User: The target is a TNFR-Cys domain-containing protein from an unclassified Ophiocordyceps.

Target sequence: MIKSLVLLAATATQALSCSPFPCPASYGSCNKCIQHSGRTFALSRSLCGDYSESKCQRVYSGGSGLCADGCNLCICTAHGLATTEKRCLAYNYGECVRRRGLGLWDCGNGKCTCTECGIGFAV

Starting minibinder: GKLTPLEREAFEVGLKYLIMLEGAQNGMNSPEYIKEIKRLKKKFKKLMSKLSQKQQNKVRLAIIKGLNANGIPMRINPKAAQ

Folding the sequences together gives this model.
Amino acid sequence: MIKSLVLLAATATQALSCSPFPCPASYGSCNKCIQHSGRTFALSRSLCGDYSESKCQRVYSGGSGLCADGCNLCICTAHGLATTEKRCLAYNYGECVRRRGLGLWDCGNGKCTCTECGIGFAV
Amino acid sequence: GKLTPLEREAFEVGLKYLIMLEGAQNGMNSPEYIKEIKRLKKKFKKLMSKLSQKQQNKVRLAIIKGLNANGIPMRINPKAAQ
């Protein structure tokens, strides 16, 4: 069975790893990051303290993007973080892949990917 | 507020871009739709890069008003709740 052998080889060669580490200080080390496909992704978008527009723009590349909850839009302003207020479903990897696909997708001015740890926000 | 021609172009492109990005979250994923999102993202970033930070903030506030007018409610949270 060629499909069965391919599936075993894929599962055997792919280490499933959700080994988060503190994100770089420039992004905010209170956030957790992972390595995924040779690239660093943040699993959250906390400003790690009081709001400032410059911190917001570092976390939300170019000042706007998908909020950390995975469904709301976030926009940095001089007066605070503007957000939509949708109720988001709990993260589900299969549903994320179904809606967004595998690989990178646009999440505002930045790139995102579905991971087993949550939505990864490219740092 | 009154927008200059460059600010207005950035506002219009940015608003359309974010409306379409919202649609993609709701499952709109045709190749033509995704191609247009990528085109608008690139154009929006380019236009915003031509504006000062003060002008960019004016455009972002206009976009927020435009999103509200297009049935995408947004609120500004000036600080974390105590």

Reply: All the structures and binding outcomes here are computed, not measured.

User: The binder's Lys41, in helix 2, forms a salt bridge with target Asp106 and hydrogen bonds to the Gly108 and Gly110 backbone, close to Lys111. Its Leu67, in helix 3, grazes target Ile75. Do K41T and L67R make it a weaker binder?

Reply: Yes, far weaker in the prediction, which cannot place the binder reliably. A bulky, charged arginine may fit poorly beside hydrophobic Ile75, but the mutations can't be judged separately. The starting sequence remains the template, the best design so far and the basis for the next.

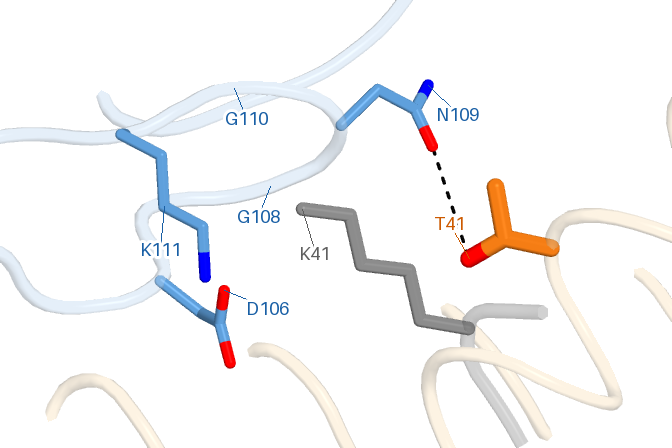
K41T with target Asp106, Gly108 and Lys111, showing the old side chain in gray, the new in orange and target residues in blue. Only one of the repeated predictions is pictured each time, with dashes for its possible hydrogen bonds; only those that persist from model to model count as bonds in the text.

User: Binder Tyr17, in helix 1, rests against target Gly108 and hydrogen bonds to its backbone, while Ile63, in helix 3, brushes target Ile75. How would Y17A and I63R change the interaction?

Reply: They are predicted to weaken it. Ala17 has no stable contact, Arg63 still only brushes Ile75, and binder Arg60 loses its salt bridge to target Glu53. Removing the ring or adding charge near Ile75 could be responsible. The template stays.

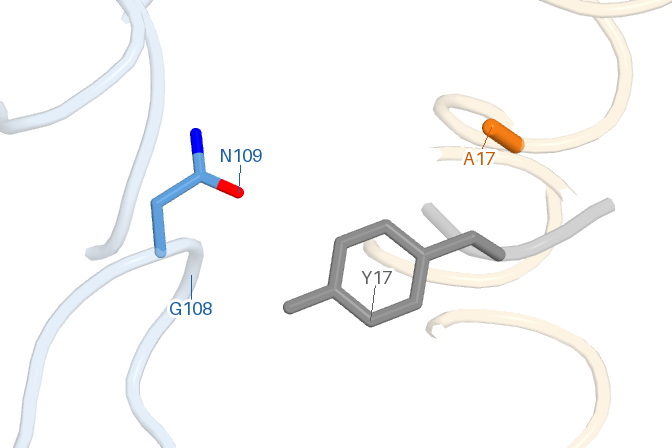
Y17A with target Gly108 and Asn109.

User: Binder Glu22, in helix 1, pairs with target Lys86. Arg60, in helix 3, pairs with target Glu53 and lies against Ile75. Is binding lost with E22K and R60N?

Reply: Yes, predicted binding declines sharply, so neither is kept. Asn60 retains the Ile75 contact and Lys22 hydrogen bonds to the target's Cys71 backbone, but both salt bridges are gone. Lys22 also puts a positive charge beside Lys86, and that repulsion plausibly contributes.

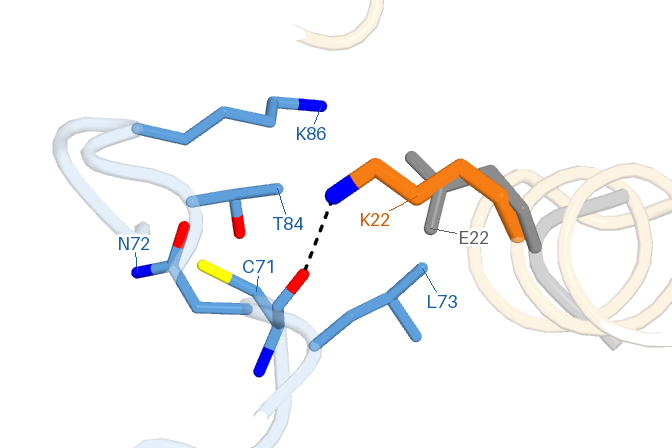
E22K with target Cys71 and Lys86.

User: Pro78, in a binder loop, lightly touches target Tyr51, His79 and Gly80. What's P78S likely to do to binding?

Reply: Likely nothing. Serine makes the same glancing contacts, suggesting that proline's rigid ring isn't needed here. The template keeps Pro78.

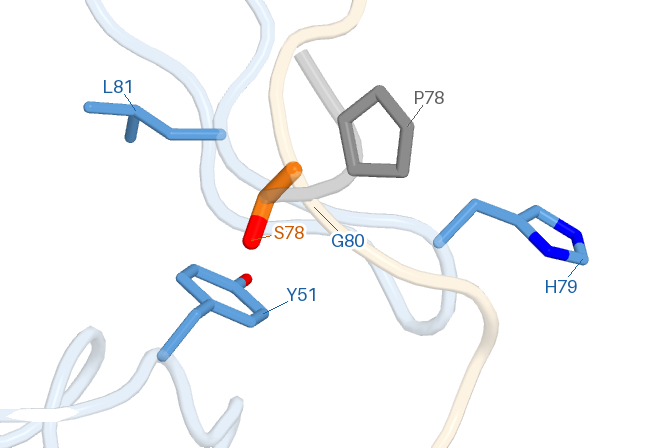
P78S with target Tyr51, His79 and Gly80.

User: Binder Leu61, in helix 3, sits against target Thr77 and His79. Met74, in a loop, nestles among target Leu73, Ile75, Ala82, Thr83 and Thr84. Should L61N and M74N go into the affinity-maturation round?

Reply: No; they seem to undermine predicted binding severely, leaving no trustworthy model of the complex. Methionine's flexible, nonpolar chain suits that largely hydrophobic patch, and a short, polar asparagine probably can't fill it, though Asn61 may share the blame.

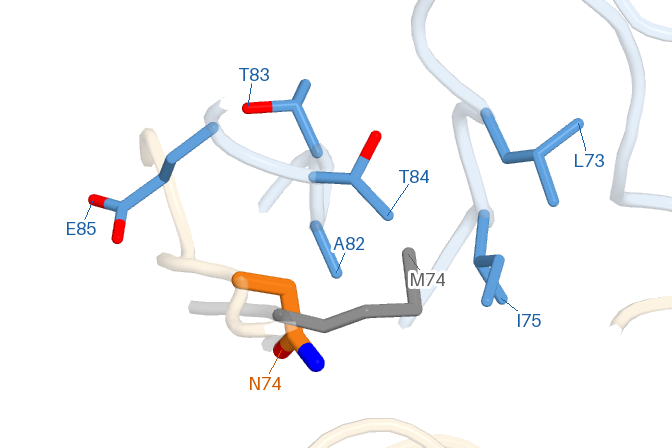
M74N with target Leu73, Ile75, Ala82 and Thr84.

User: Binder Leu18, in helix 1, contacts target Ile75. Arg75, in the binder's strand, pairs backbone to backbone with target Thr83 and leans on Glu85. Do L18I and R75G weaken the binder?

Reply: Yes, it is modelled as weaker, and both are dropped. Ile18 only skims target Leu73 and Ile75, while Gly75 keeps the backbone bond but loses Glu85. Glycine may loosen the strand, and isoleucine's branching may spoil the fit of the helix.

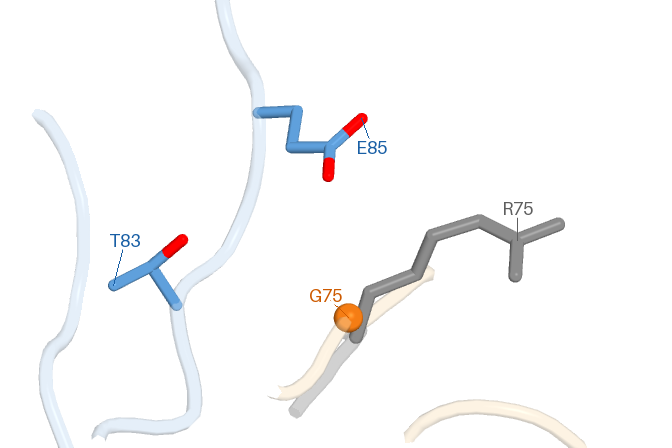
R75G with target Thr83 and Glu85.

User: Ile72, in a binder loop, makes only slight contact with target Thr84. How would I72A change the interaction?

Reply: It would weaken it greatly, according to the prediction. Alanine still grazes Thr84, and small shifts elsewhere, such as binder Leu61 leaving target Thr77, don't explain so large a drop. Ile72 may support the binder's own fold or position the loop carrying Met74. It stays.

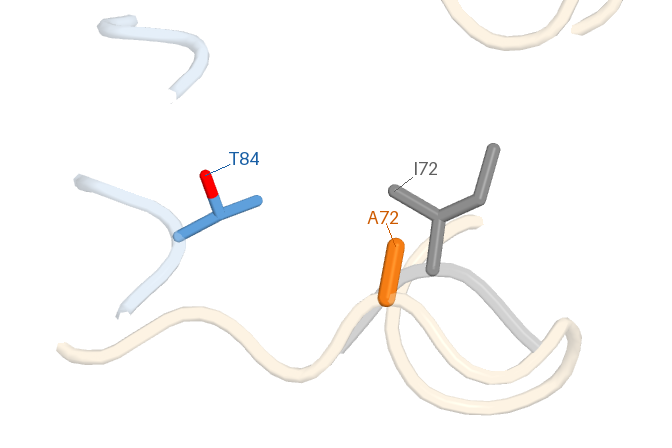
I72A with target Thr84.

User: Binder Leu21, in helix 1, brushes target Leu73 and the Asp106 to Gly108 stretch, and Arg60 has its salt bridge to target Glu53. Is binding lost with L21H and R60Y?

Reply: No, predicted binding is preserved. His21 makes no lasting contact, while Tyr60 lies against target Ile75 and hydrogen bonds to Ser64. These contacts may offset the missing salt bridge, which appears replaceable. With no clear gain, the template is unchanged.

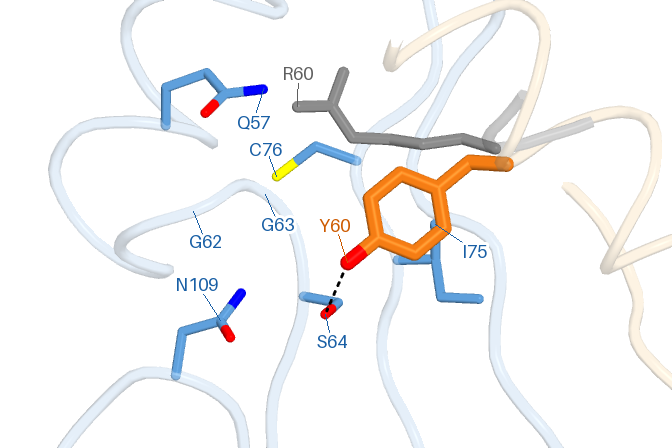
R60Y with target Ser64 and Ile75.

User: Binder Lys41 pairs with target Asp106 and bonds to the backbone of that loop, near Lys111. What's K41E likely to do?

Reply: Likely enhance binding, and this design becomes the template. Glu41 hydrogen bonds to the target's Asn109 backbone, and binder Ala81 picks up target Asp50. Trading a salt bridge for a like charge near Asp106 looks unfavorable, so the contacts don't fully explain the gain. Removing a positive charge near Lys111 may help.

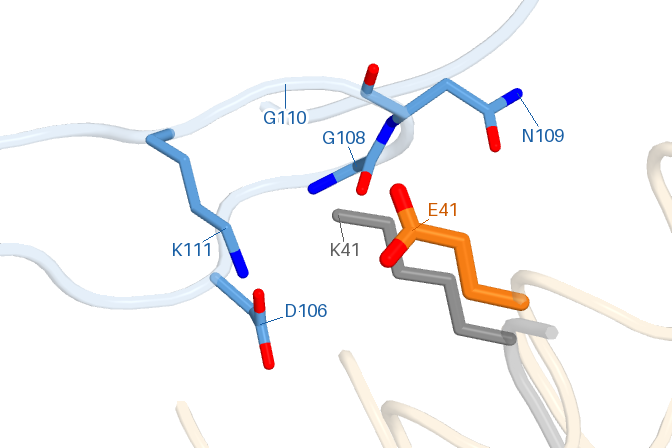
K41E with target Asp106, Asn109 and Lys111.

User: Ile76, in the binder's strand, fits against target His79, Gly80 and Ala82. Should I76L go forward?

Reply: No; it is predicted to reduce binding. Leucine keeps His79 and Gly80 but misses Ala82, and binder Met74 slips off target Leu73. Isoleucine branches next to the backbone, which favors strands and probably fits this site better.

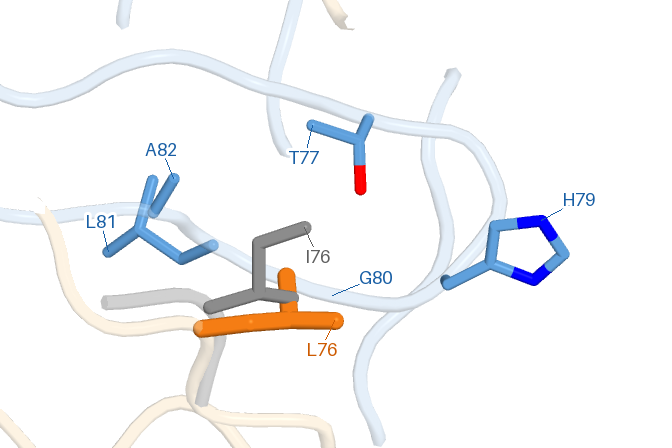
I76L with target His79, Gly80 and Ala82.

User: Binder Glu22 has its salt bridge to target Lys86, while Ile34, in helix 2, has no regular target contact. Do E22Y and I34H make a weaker binder?

Reply: No, a stronger one by prediction, and both enter the template. Tyr22 spreads over target Leu73, Thr84 and Lys86, whereas His34 just reaches Arg100. Binder Leu18 also gains target Leu73, and Asn26 hydrogen bonds to Lys86. A ring covering nonpolar surface may be worth more than an exposed salt bridge, although tyrosine's effect isn't isolated.

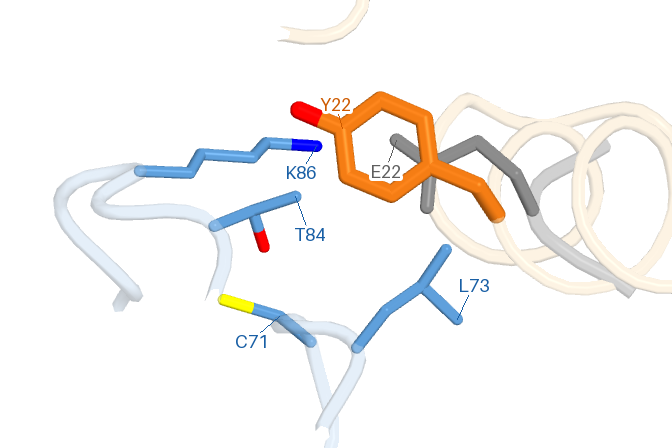
E22Y with target Leu73, Thr84 and Lys86.

User: In helix 1, binder Leu21 now contacts target Gly65, Leu66, Leu73 and Cys107. Gln25 touches target Cys71, and its backbone hydrogen bonds to Arg99. How would L21A and Q25S change the interaction?

Reply: The model has them weakening it substantially, so the template stands. Ala21 only grazes Leu73. Ser25 hydrogen bonds to target Lys86 and the Cys71 backbone, but shrinking both side chains probably leaves the hydrophobic patch too bare for polar bonds to compensate.

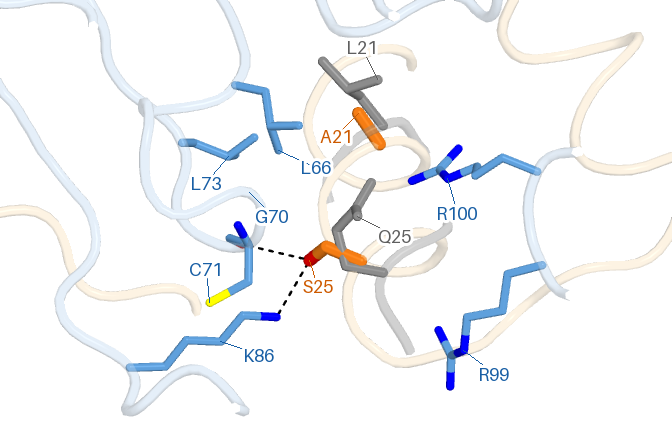
L21A and Q25S with target Leu66, Cys71, Leu73 and Lys86.

User: Binder Gln25 sits against target Cys71, and Pro73, in a loop, skims target Thr83, Thr84 and Glu85. Is binding lost with Q25F and P73K?

Reply: No, predicted binding improves, making this the new template. Phe25 covers target Gly65, Leu66, Leu73 and Cys107, taking over surface from binder Leu21. Binder Asn26 and Asn29 gain hydrogen bonds to the backbone of target Cys71 and Arg99, respectively. Lys73 touches as lightly as proline did, so the aromatic ring is the likelier cause, though the two arrive together.

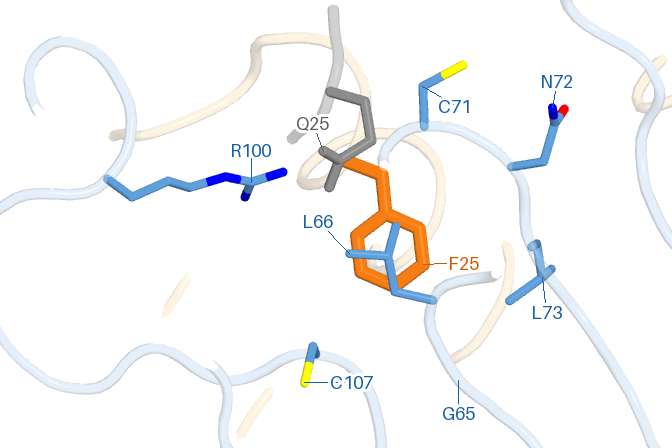
Q25F with target Gly65, Leu66, Leu73 and Cys107.

User: Binder Glu41 hydrogen bonds to the target's Asn109 backbone. What's E41S likely to do?

Reply: Likely nothing. Serine only brushes Gly108 and Asn109, while binder Tyr17 regains a hydrogen bond to Gly108. The earlier predicted gain may therefore owe more to removing lysine than to adding glutamate. Glu41 is retained.

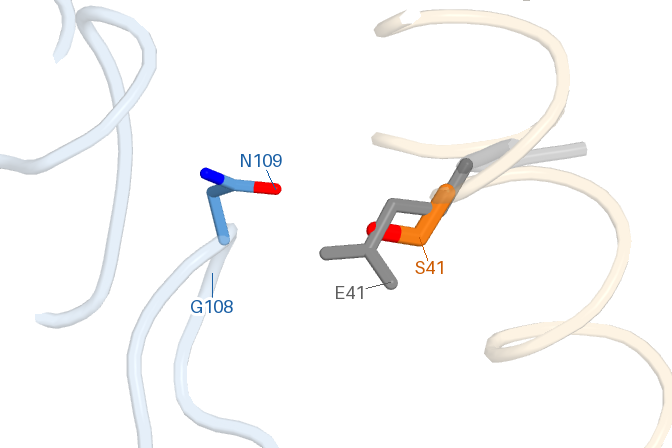
E41S with target Gly108 and Asn109.

User: Gln82, the binder's last residue, lies against target Arg45 and hydrogen bonds through its backbone to Ser46. Should Q82S go into affinity maturation?

Reply: It's optional; computed binding seems unaffected. Serine keeps only a faint touch on Arg45, so these contacts at the presumably mobile chain end appear to count for little. The template keeps glutamine.

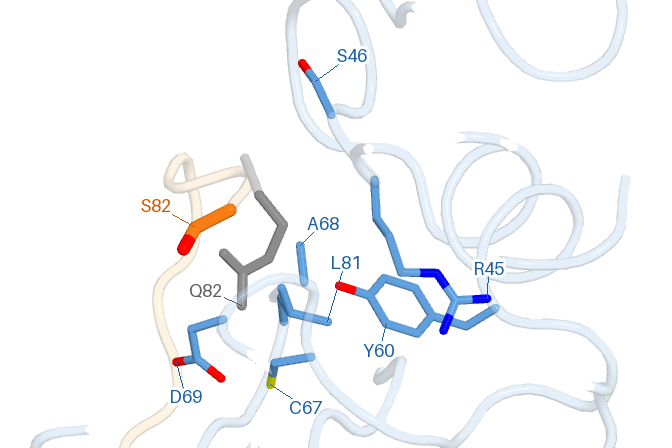
Q82S with target Arg45 and Ser46.

User: In helix 3, binder Gln53 grazes target Glu53 and Gln57, and Leu61 rests on target Thr77 and His79. Do Q53H and L61A weaken the binder?

Reply: No, predicted binding is about the same, and the template doesn't change. His53 still grazes Glu53. Ala61 loses contact, but binder Ile64 now reaches Thr77 and may compensate. This points toward Met74 as the more costly loss in the earlier asparagine pair, though both the template and the substitution differ.

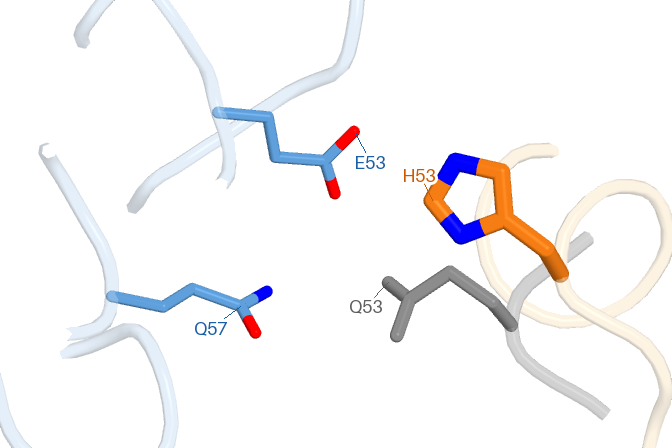
Q53H with target Glu53 and Gln57.

User: Binder Asn29, in a loop, hydrogen bonds to the target's Arg99 backbone. Ile64, in helix 3, sits against target Ile75 and Ala82. How would N29T and I64F change the interaction?

Reply: They likely wouldn't change it. Thr29 loses its contact and Phe64 keeps only Ala82, while binder Arg60 gains a hydrogen bond to the target's Cys76 backbone. The site seems able to accommodate a larger hydrophobic residue, but neither mutation is adopted.

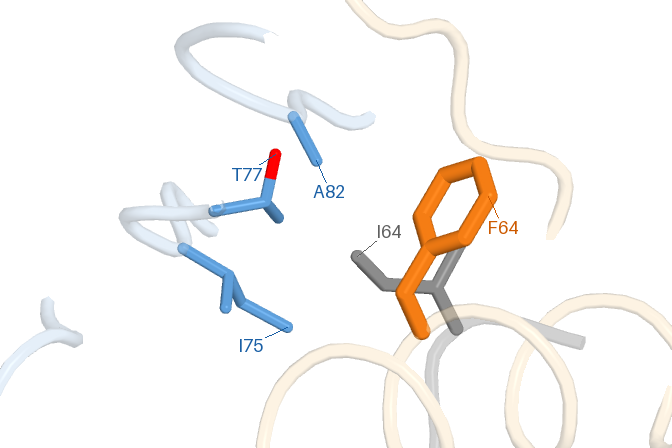
I64F with target Ile75, Thr77 and Ala82.

User: The template still has Ile64 against target Ile75 and Ala82. Is binding lost with I64K?

Reply: Yes, predicted binding falls steeply, and isoleucine stays. Lysine hardly reaches Ala82 and loses Ile75. Since phenylalanine is tolerated, the likely problem is placing a charge against this nonpolar surface.

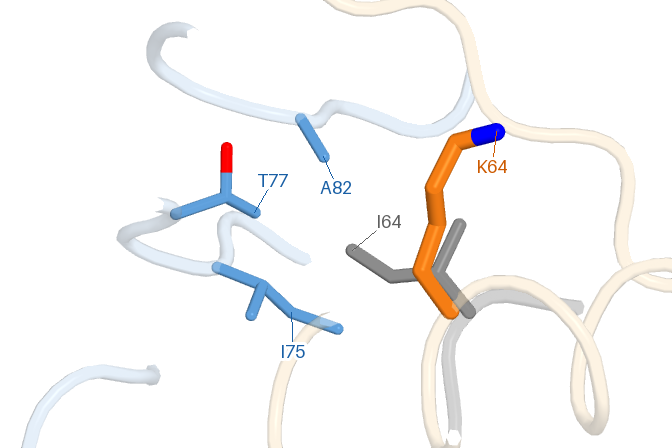
I64K with target Ile75, Thr77 and Ala82.

User: Which design is best overall, and what does this target want from a binder?

Reply: The best carries E22Y, Q25F, I34H, K41E and P73K. It is predicted to bind far better than the start, with a confidently modelled interface.

Final sequence: GKLTPLEREAFEVGLKYLIMLYGAFNGMNSPEYHKEIKRLEKKFKKLMSKLSQKQQNKVRLAIIKGLNANGIKMRINPKAAQ

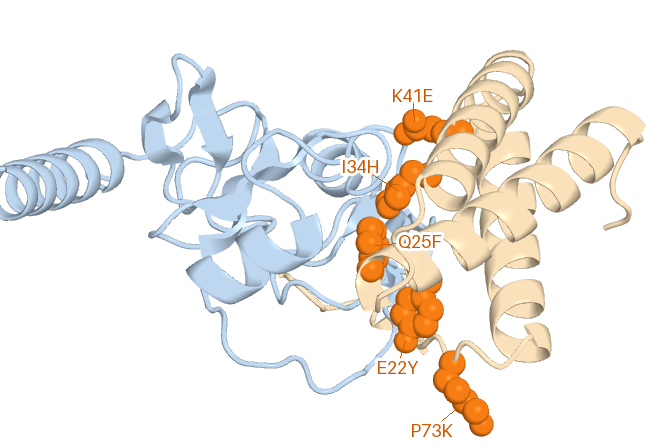
The final complex, with the target pale blue, the binder pale orange and side chains that differ from the start as orange spheres.

The predictions favor hydrophobic coverage of the target's strands. On binder helix 1, that means aromatic residues at 22 and 25, over target Leu73, Thr84 and Leu66, supported by Leu18 and Leu21. Around target Ile75 and Ala82, they favor a hydrophobic residue at binder position 64, methionine at 74 and isoleucine at 76. Binder Arg75 and Asn77 pair through their backbones with target Thr83 and Leu81, and Ile72 matters despite its slight contact.

The salt bridges appear negotiable, and binder position 41 seems better without lysine. Positions 78 and 82 accept serine, while 29, 53 and 61 tolerate the changes in the later paired designs.

The clearest things to avoid are lysine at binder position 64, alanine at 72 and leucine at 76. Paired mutations also argue, less directly, against a positive charge at 22 beside target Lys86, asparagine at 74, glycine at 75, and small side chains at both 21 and 25.